# Minibinder variants against an HxlR-type helix-turn-helix protein

The site on this HTH hxlR-type domain-containing protein, from the Terrabacteria group, posed a problem of mixed chemistry. A proline-rich loop, its flanking strands and a nearby phenylalanine offered nonpolar surface, while arginines, a lysine and serines lay close by. A binder had to cover the greasy parts while accommodating polar groups that are costly to strip of water.

Target sequence: MSESNPCCPIEVTLGVIGKKWTVLIIRELFDGKKRFSEIAASLPISSKLLTDRLKELEEHGIINRTIYPEIPPRVEYTLTESGLTLTSVLDALRKWGAQHYANHLCPSKNQPTE

Starting minibinder, 91 residues: SKEEKIVLIYIIEYAIKLGLELLKEYYKYKNDPNGTEEEFRRRIRRILRRKRKDIKDYLEAFYVQYPDLFKAVLGYELLEDAIKAFDSIIQ

Backbone model:
């Protein structure tokens, strides 16, 4: 929409992690490879939305999808080197939210995710 | 792409492998003069329970790679609905 300016670096970051569930999906991959169903079981996310988010993360170079030629085939997701660097960004956001949002007003719908 | 063709081959191969095992049980039932439909269904459920991890792995790989084909062939838009239906069959 904006034609006039180079993209702010924060805006670039939001283009990658700004959608719902994206940061939580990245967090699920922090401790190693995961299968689609393992990620889906850890989040209240539909498989359709999870598919969309994983495809976007793969396109951004944040995750790898590895297909093992087995019978039946097995598909696993891992963070790339770039994806691992985002975990510190997400941790900073978590720390800020824990300090400020929980003390002011929080619908108790959200549980600490880490 | 090469990776897509390989995954499709393995998806098809697993479906054939499973189908042949179930067909073998069907012919055992048909050829058993003492066989009952209830006993046949119980044997099928036992096979499916034993293979439940592989079948769920199969459904997952199929869905992740070919969600439109998954819906066209199996009739589910969501993987969790297919998994729920499978779990209902083997309970």
């Amino acid at each position: 929409m904006s034609e006039s300016n180079p993209c702010c670096p924060i805006e670039v970051t939001l283009g990658v992690i700004g959608k719902k569930w994206t940061v939580l999906i990245i967090r699920e991959l922090f401790d190693g490879k995961k299968r689609f169903s393992e990620i889906a079981a850890s989040l209240p996310i539909s498989s359709k939305l999870l598919t969309d988010r994983l495809k976007e993360l793969e396109e951004h170079g944040i995750i790898n999808r590895t297909i093992y030629p087995e019978i039946p085939p097995r598909v696993e997701y891992t963070l790339t080197e770039s994806g691992l660097t985002l975990t510190s960004v997400l941790d900073a956001l978590r720390k800020w939210g824990a300090q400020h949002y929980a003390n002011h007003l929080c619908p108790s719908k959200n549980q600490p995710t880490e | 792409s090469k990776e897509e063709k390989i995954v499709l081959i393995y998806i098809i191969e697993y479906a054939i492998k499973l189908g042949l095992e179930l067909l073998k049980e069907y012919y055992k039932y048909k050829n058993d003069p003492n066989g009952t439909e209830e006993e046949f269904r119980r044997r099928i459920r036992r096979i499916l329970r034993r293979k439940r991890k592989d079948i769920k792995d199969y459904l997952e790989a199929f869905y992740v790679q070919y969600p439109d084909l998954f819906k066209a062939v199996l009739g589910y838009e969501l993987l969790e609905d297919a998994i729920k239906a499978f779990d209902s069959i083997i309970q």

All structures and binding effects described here were computed, and none was measured. Each variant carried one swap on the template, meaning the best design up to that point.

## The contacts around target S47 and K48

L78->W put a large aromatic ring in a binder loop, where the leucine had rested against target K48. The predicted verdict was a loss. The variant could not be placed on the target with confidence, so its contacts were unknown. The indole may have been too bulky for a spot where leucine could lie along the lysine's hydrocarbon stem.

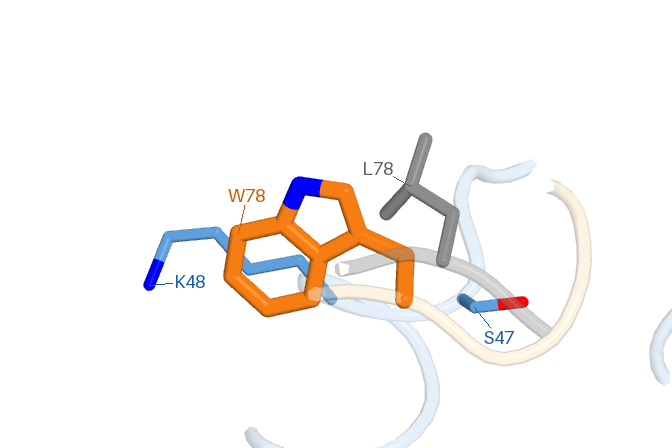
The L78->W swap beside target S47 and K48, with the old side chain in gray, the new one in orange and the target's residues in blue. Throughout, dashed lines are the polar contacts of just the one model drawn; some don't hold up in repeat predictions, and the text doesn't count them.

L78->Q replaced the same leucine, next to target K48, with a polar side chain of similar size. With this swap, the binder's modelled hold on the target loosened. Again no reliable pose emerged. Taken together, the tryptophan and glutamine results suggested that the position preferred a nonpolar side chain of moderate size.

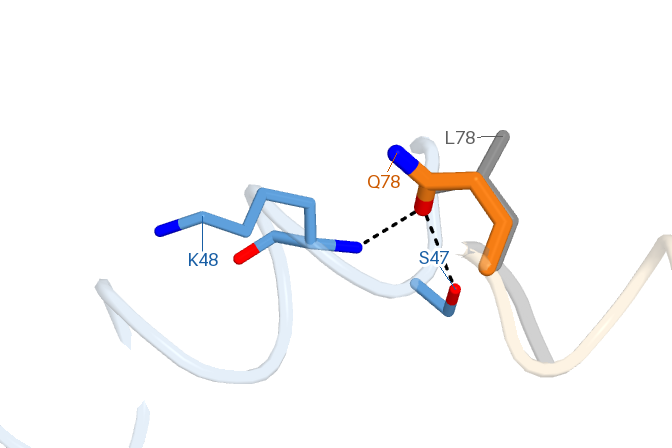
The L78->Q swap beside target S47 and K48.

E80->Q, in binder helix 4, removed the charge from a glutamate that had touched target S47 and hydrogen-bonded to its side chain and backbone. As the prediction read, this was a large loss for binding. The bound arrangement was uncertain. Glutamine keeps nearly the same shape, so the likely cause was the missing carboxylate, a stronger hydrogen-bond acceptor than an amide.

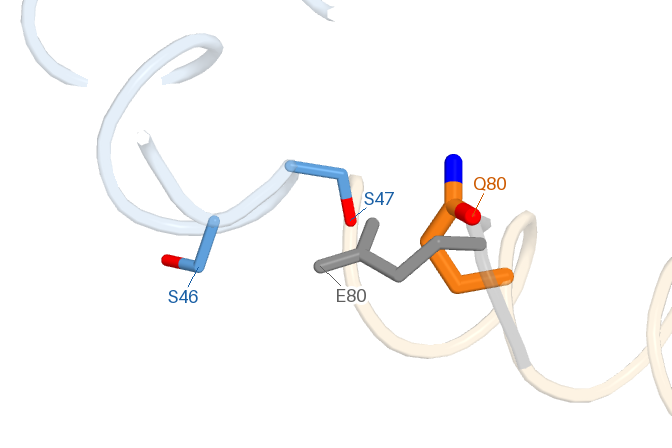
The E80->Q variant laid onto the earlier design's pose, with target S46 and S47.

Y63->E changed a tyrosine in binder helix 2 that had lain against target F36 and S47, with hydrogen bonds to S47 and the backbone of K48. Predicted affinity after the swap was sharply reduced. No trustworthy complex was obtained. Glutamate can accept hydrogen bonds, but it presumably could not stand in for a broad ring tipped with a hydroxyl.

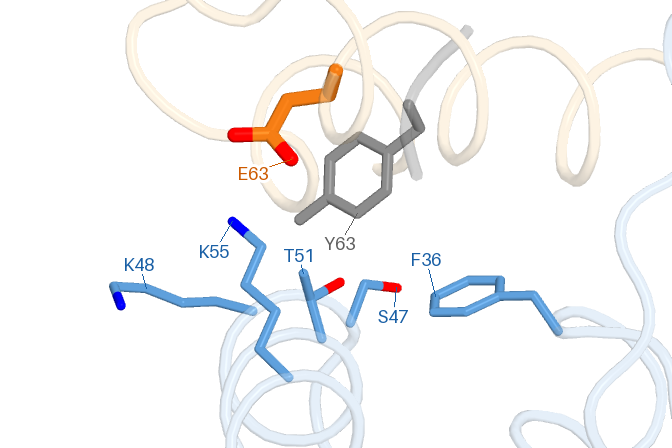
The Y63->E swap among target F36, S47, K48, T51 and K55.

## The proline-rich loop and the F36 surface

D54->T exchanged an aspartate in binder helix 2, which had sat against target P72, for a small neutral residue. In summary, the swap was a large predicted improvement, and this variant became the template.

The threonine only grazed P72, but contacts shifted along binder helix 1. Binder E3 met target I67, binder E4 formed a salt bridge with target R65, and binder I6 reached target P69. Meanwhile binder V7 left target I67, and binder E13 and Y14 left target I71. The benefit may have come from taking a charge away from the proline ring, from the resettling of helix 1, or from both.

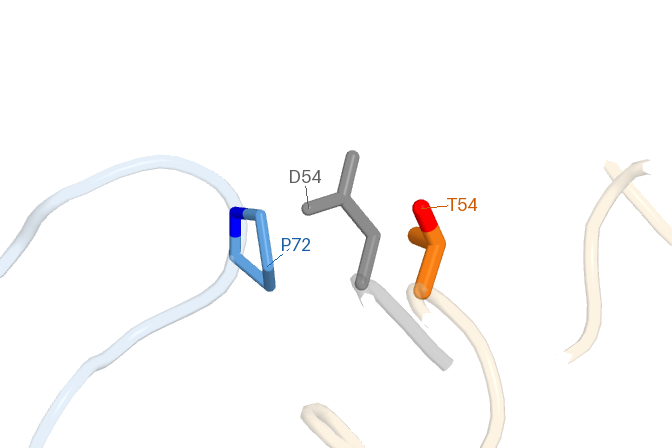
The D54->T swap next to target P72.

I6->E introduced a charge in binder helix 1, where the isoleucine had leaned on target P69. The computed verdict was a loss. The glutamate made only marginal contact with P69. A proline ring offers a carboxylate no hydrogen-bond donor, so the swap probably gave up nonpolar contact for nothing in return.

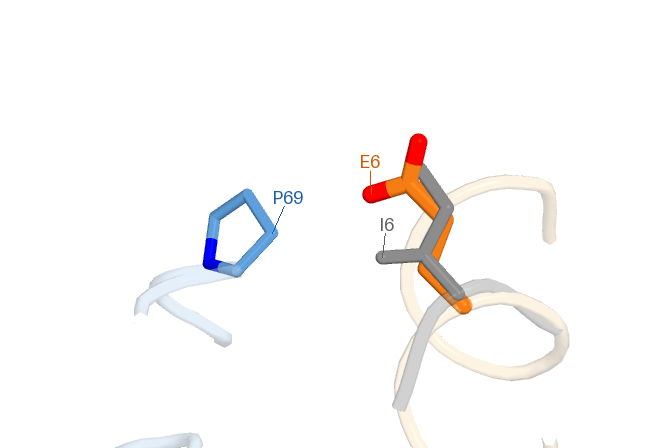
The I6->E swap next to target P69.

Y63->H put a smaller aromatic ring in place of the binder tyrosine that had spanned target F36, S47 and the K48 backbone. With histidine there, the predicted hold loosened greatly. The new ring merely brushed target F36, S47 and T51, and the salt bridge from binder E4 to target R65 disappeared. Histidine seemed too short to combine tyrosine's packing with its hydrogen bonds.

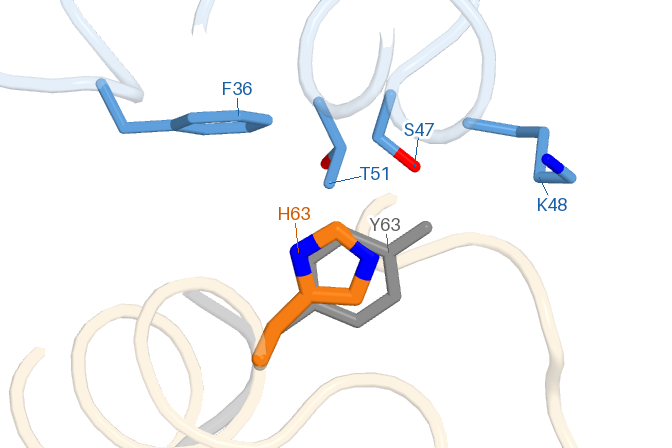
The Y63->H swap among target F36, S47, K48 and T51.

## The strands, the loop between them and target R35

E3->F placed an aromatic ring near the start of binder helix 1, where the glutamate had contacted target I67. Judging by the model, this was a loss for binding. The phenylalanine found no stable contact with the target. Although isoleucine is a natural partner for a nonpolar group, the rigid ring perhaps could not reach it as the flexible glutamate had.

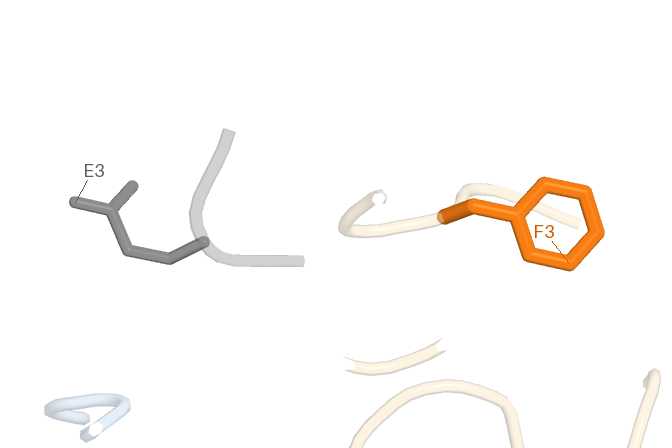
The E3->F swap, with the old binder laid onto the new pose and no target residue near enough to be drawn.

D57->V replaced an aspartate in binder helix 2 that had formed a salt bridge with target R35 and touched target P72. Expected affinity after the swap was reduced. Valine kept the P72 contact but could not pair with the arginine. Elsewhere, binder V7 gained target P69, binder Y10 lost target P73, and binder K53 no longer sat near the like charge of R35. The lost salt bridge probably outweighed any benefit from these shifts.

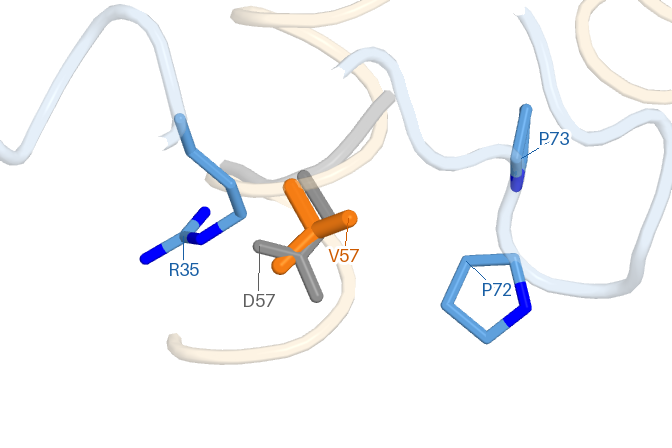
The D57->V swap with target R35, P72 and P73.

A61->M lengthened a side chain in binder helix 2 whose methyl group had nestled against target P73. In sum, it was a major predicted setback. Methionine touched target P73, R74 and V75, but binder I6 came off target P69, and binder E60 lost its hydrogen bond to the backbone of target S37. The longer side chain may have wedged the surfaces apart, gaining local contact at the expense of the wider fit.

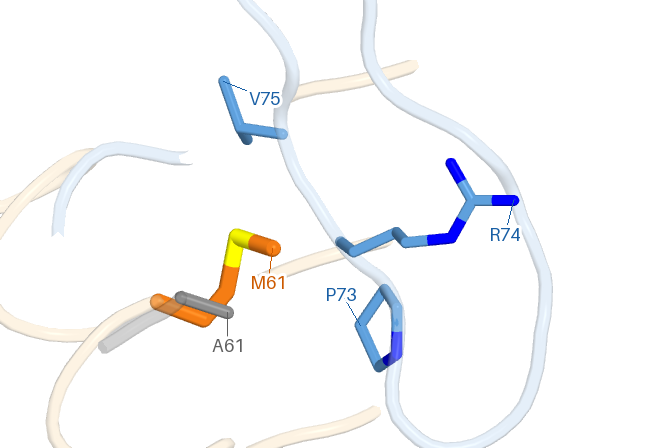
The A61->M swap with target P73, R74 and V75.

## Binder helix 2 over target F36

Y63->N offered a short amide where the binder's tyrosine had covered target F36 and hydrogen-bonded to target S47 and the K48 backbone. The modelled verdict was a heavy loss. Asparagine had no lasting contact with the target. Binder V7 picked up target I67 and P69, but binder E3, E4 and Y10 lost their respective contacts with target I67, R65 and P73. Hydrogen-bonding capacity was apparently of little use without the reach to deliver it.

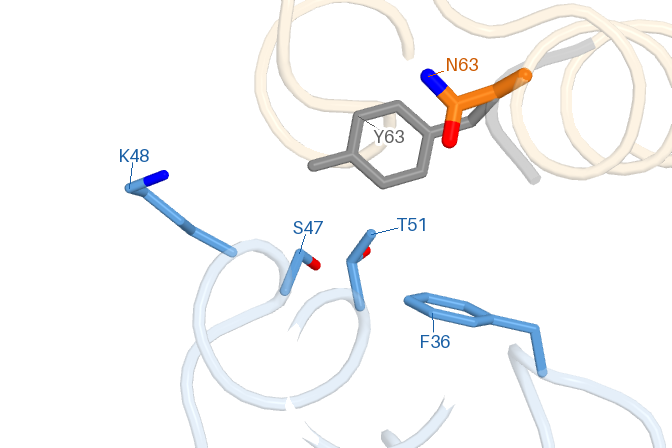
The Y63->N swap among target F36, S47, K48 and T51.

Y63->L made the same binder position, which had faced target F36, S47 and K48, purely nonpolar. With leucine, the computed hold on the target slackened severely. No dependable pose was available to show why. Hydrophobicity alone appeared insufficient, plausibly because leucine lacks both the flat ring and the hydroxyl.

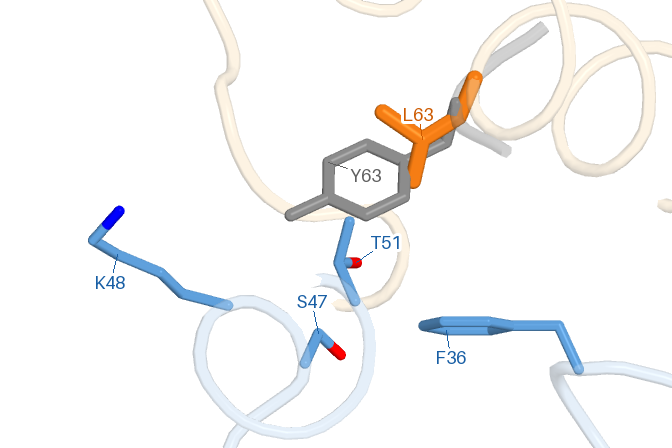
The Y63->L swap among target F36, S47, K48 and T51.

E60->F replaced a glutamate in binder helix 2 that had formed a salt bridge with target R35. It had also lain against target F36 and S37, hydrogen-bonding to their backbone and to the S37 side chain. Read as a prediction, the swap was a large loss for binding. The variant's position on the target was unresolved, but a phenyl ring can supply none of those polar interactions, which likely explained the result.

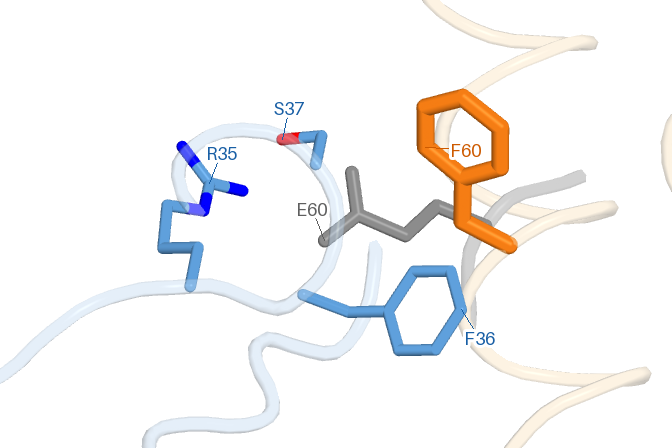
The E60->F swap with target R35, F36 and S37.

V64->W enlarged a residue in binder helix 2 that had fitted against target F36 and V75. Predicted affinity afterwards was much reduced. The modelling gave no convincing bound structure. The simplest inference was that tryptophan overfilled a space suited to valine.

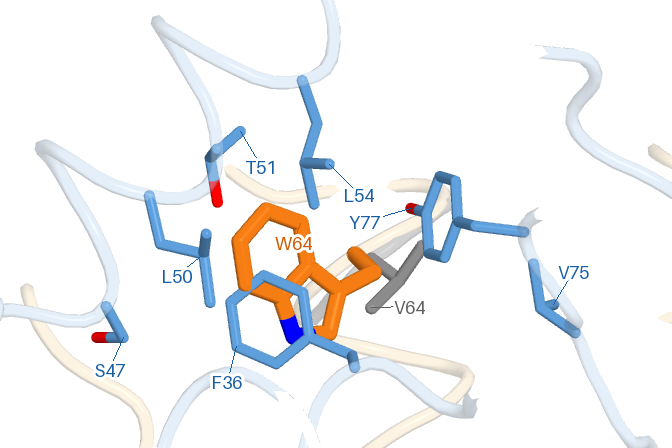
The V64->W variant laid onto the earlier design's pose, with target residues including F36, T51, V75 and Y77.

## Binder helix 2 across the loop, helices and strands

Y58->V shortened a residue in binder helix 2 whose ring had lain against target P72 and P73. The summary for this swap was a severe predicted setback. Valine scarcely reached either proline. Aromatic faces pair well with proline rings, and a small branched side chain probably left this part of the loop poorly covered.

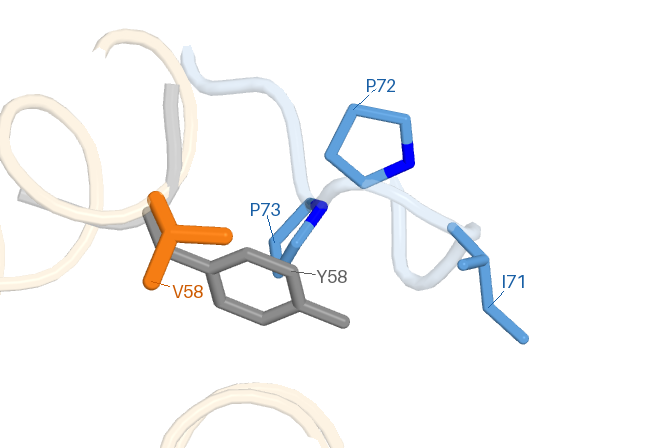
The Y58->V swap with target I71, P72 and P73.

Y63->D put a short acid in place of the binder tyrosine that had engaged target F36, S47 and the K48 backbone. The predicted verdict was a large loss. No pose was firm enough to interpret. As with glutamate, histidine, asparagine and leucine, the likely fault was a failure to provide ring packing and a far-reaching hydroxyl together.

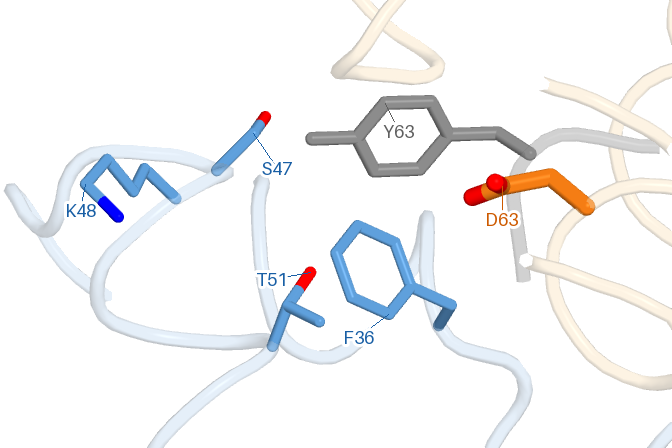
The Y63->D swap among target F36, S47, K48 and T51.

Q65->L removed an amide from binder helix 2, where the glutamine had hydrogen-bonded to target R65 and touched target I67 and V75. With this swap, the binder's predicted hold tightened greatly, and the variant became the template.

Leucine gave up the hydrogen bond and kept the contacts with I67 and V75. Binder V7 also gained target P69, while binder Y10 lost target P73. This patch of strand probably suited a hydrocarbon better than an amide, whose hydrogen bond may not have repaid the cost of shedding water.

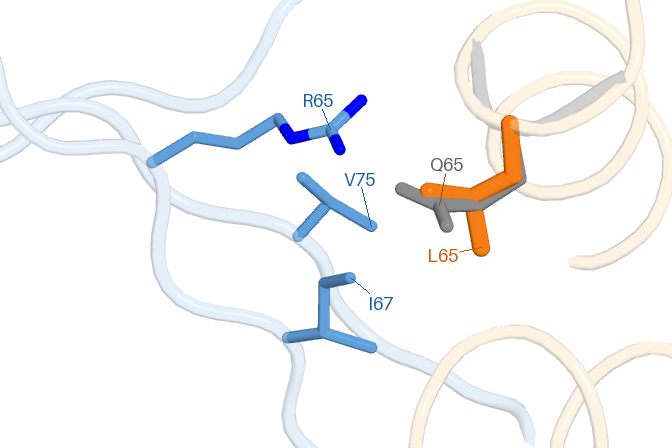
The binder's Q65->L swap with target R65, I67 and V75.

## The whole interface

The best design carried D54->T and Q65->L. It was predicted to bind far better than the start, with a confidently modelled interface.

Final sequence: SKEEKIVLIYIIEYAIKLGLELLKEYYKYKNDPNGTEEEFRRRIRRILRRKRKTIKDYLEAFYVLYPDLFKAVLGYELLEDAIKAFDSIIQ

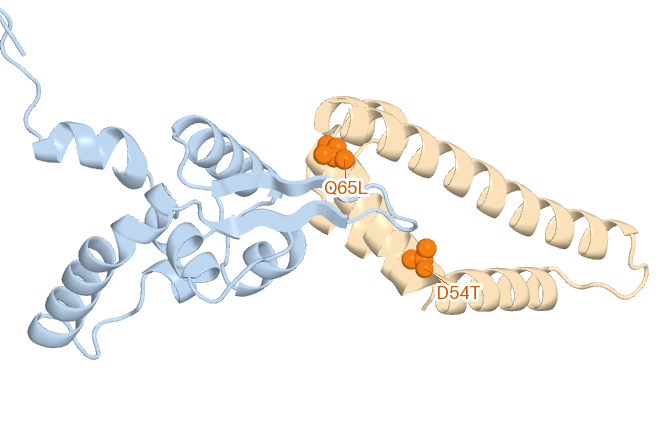
The whole final complex, with the target in pale blue, the binder in pale orange and the side chains that differ from the start as orange spheres.

The predictions favored an interface carried mainly by binder helix 2. It needed tyrosine at position 63 to cover target F36 while bonding to target S47 and the K48 backbone, and it did better with the ring of Y58 over target P72 and P73. Compact side chains suited binder positions 61 and 64, where added bulk was costly.

Acids were favored where the target offered polar partners: binder D57 and E60 at target R35, E60 also at target F36 and S37, and binder E80 at target S47. Against hydrocarbon, the predictions mostly preferred uncharged binder residues: T54 at target P72, L65 at target I67 and V75, I6 at target P69, and L78 along target K48. Binder E3 was the exception, faring better than phenylalanine beside target I67.

On this computed evidence, the changes to avoid were replacing the binder's tyrosines at 58 and 63, neutralizing its paired acids, enlarging positions 61, 64 or 78, and putting a charge or an amide where a nonpolar side chain already fitted.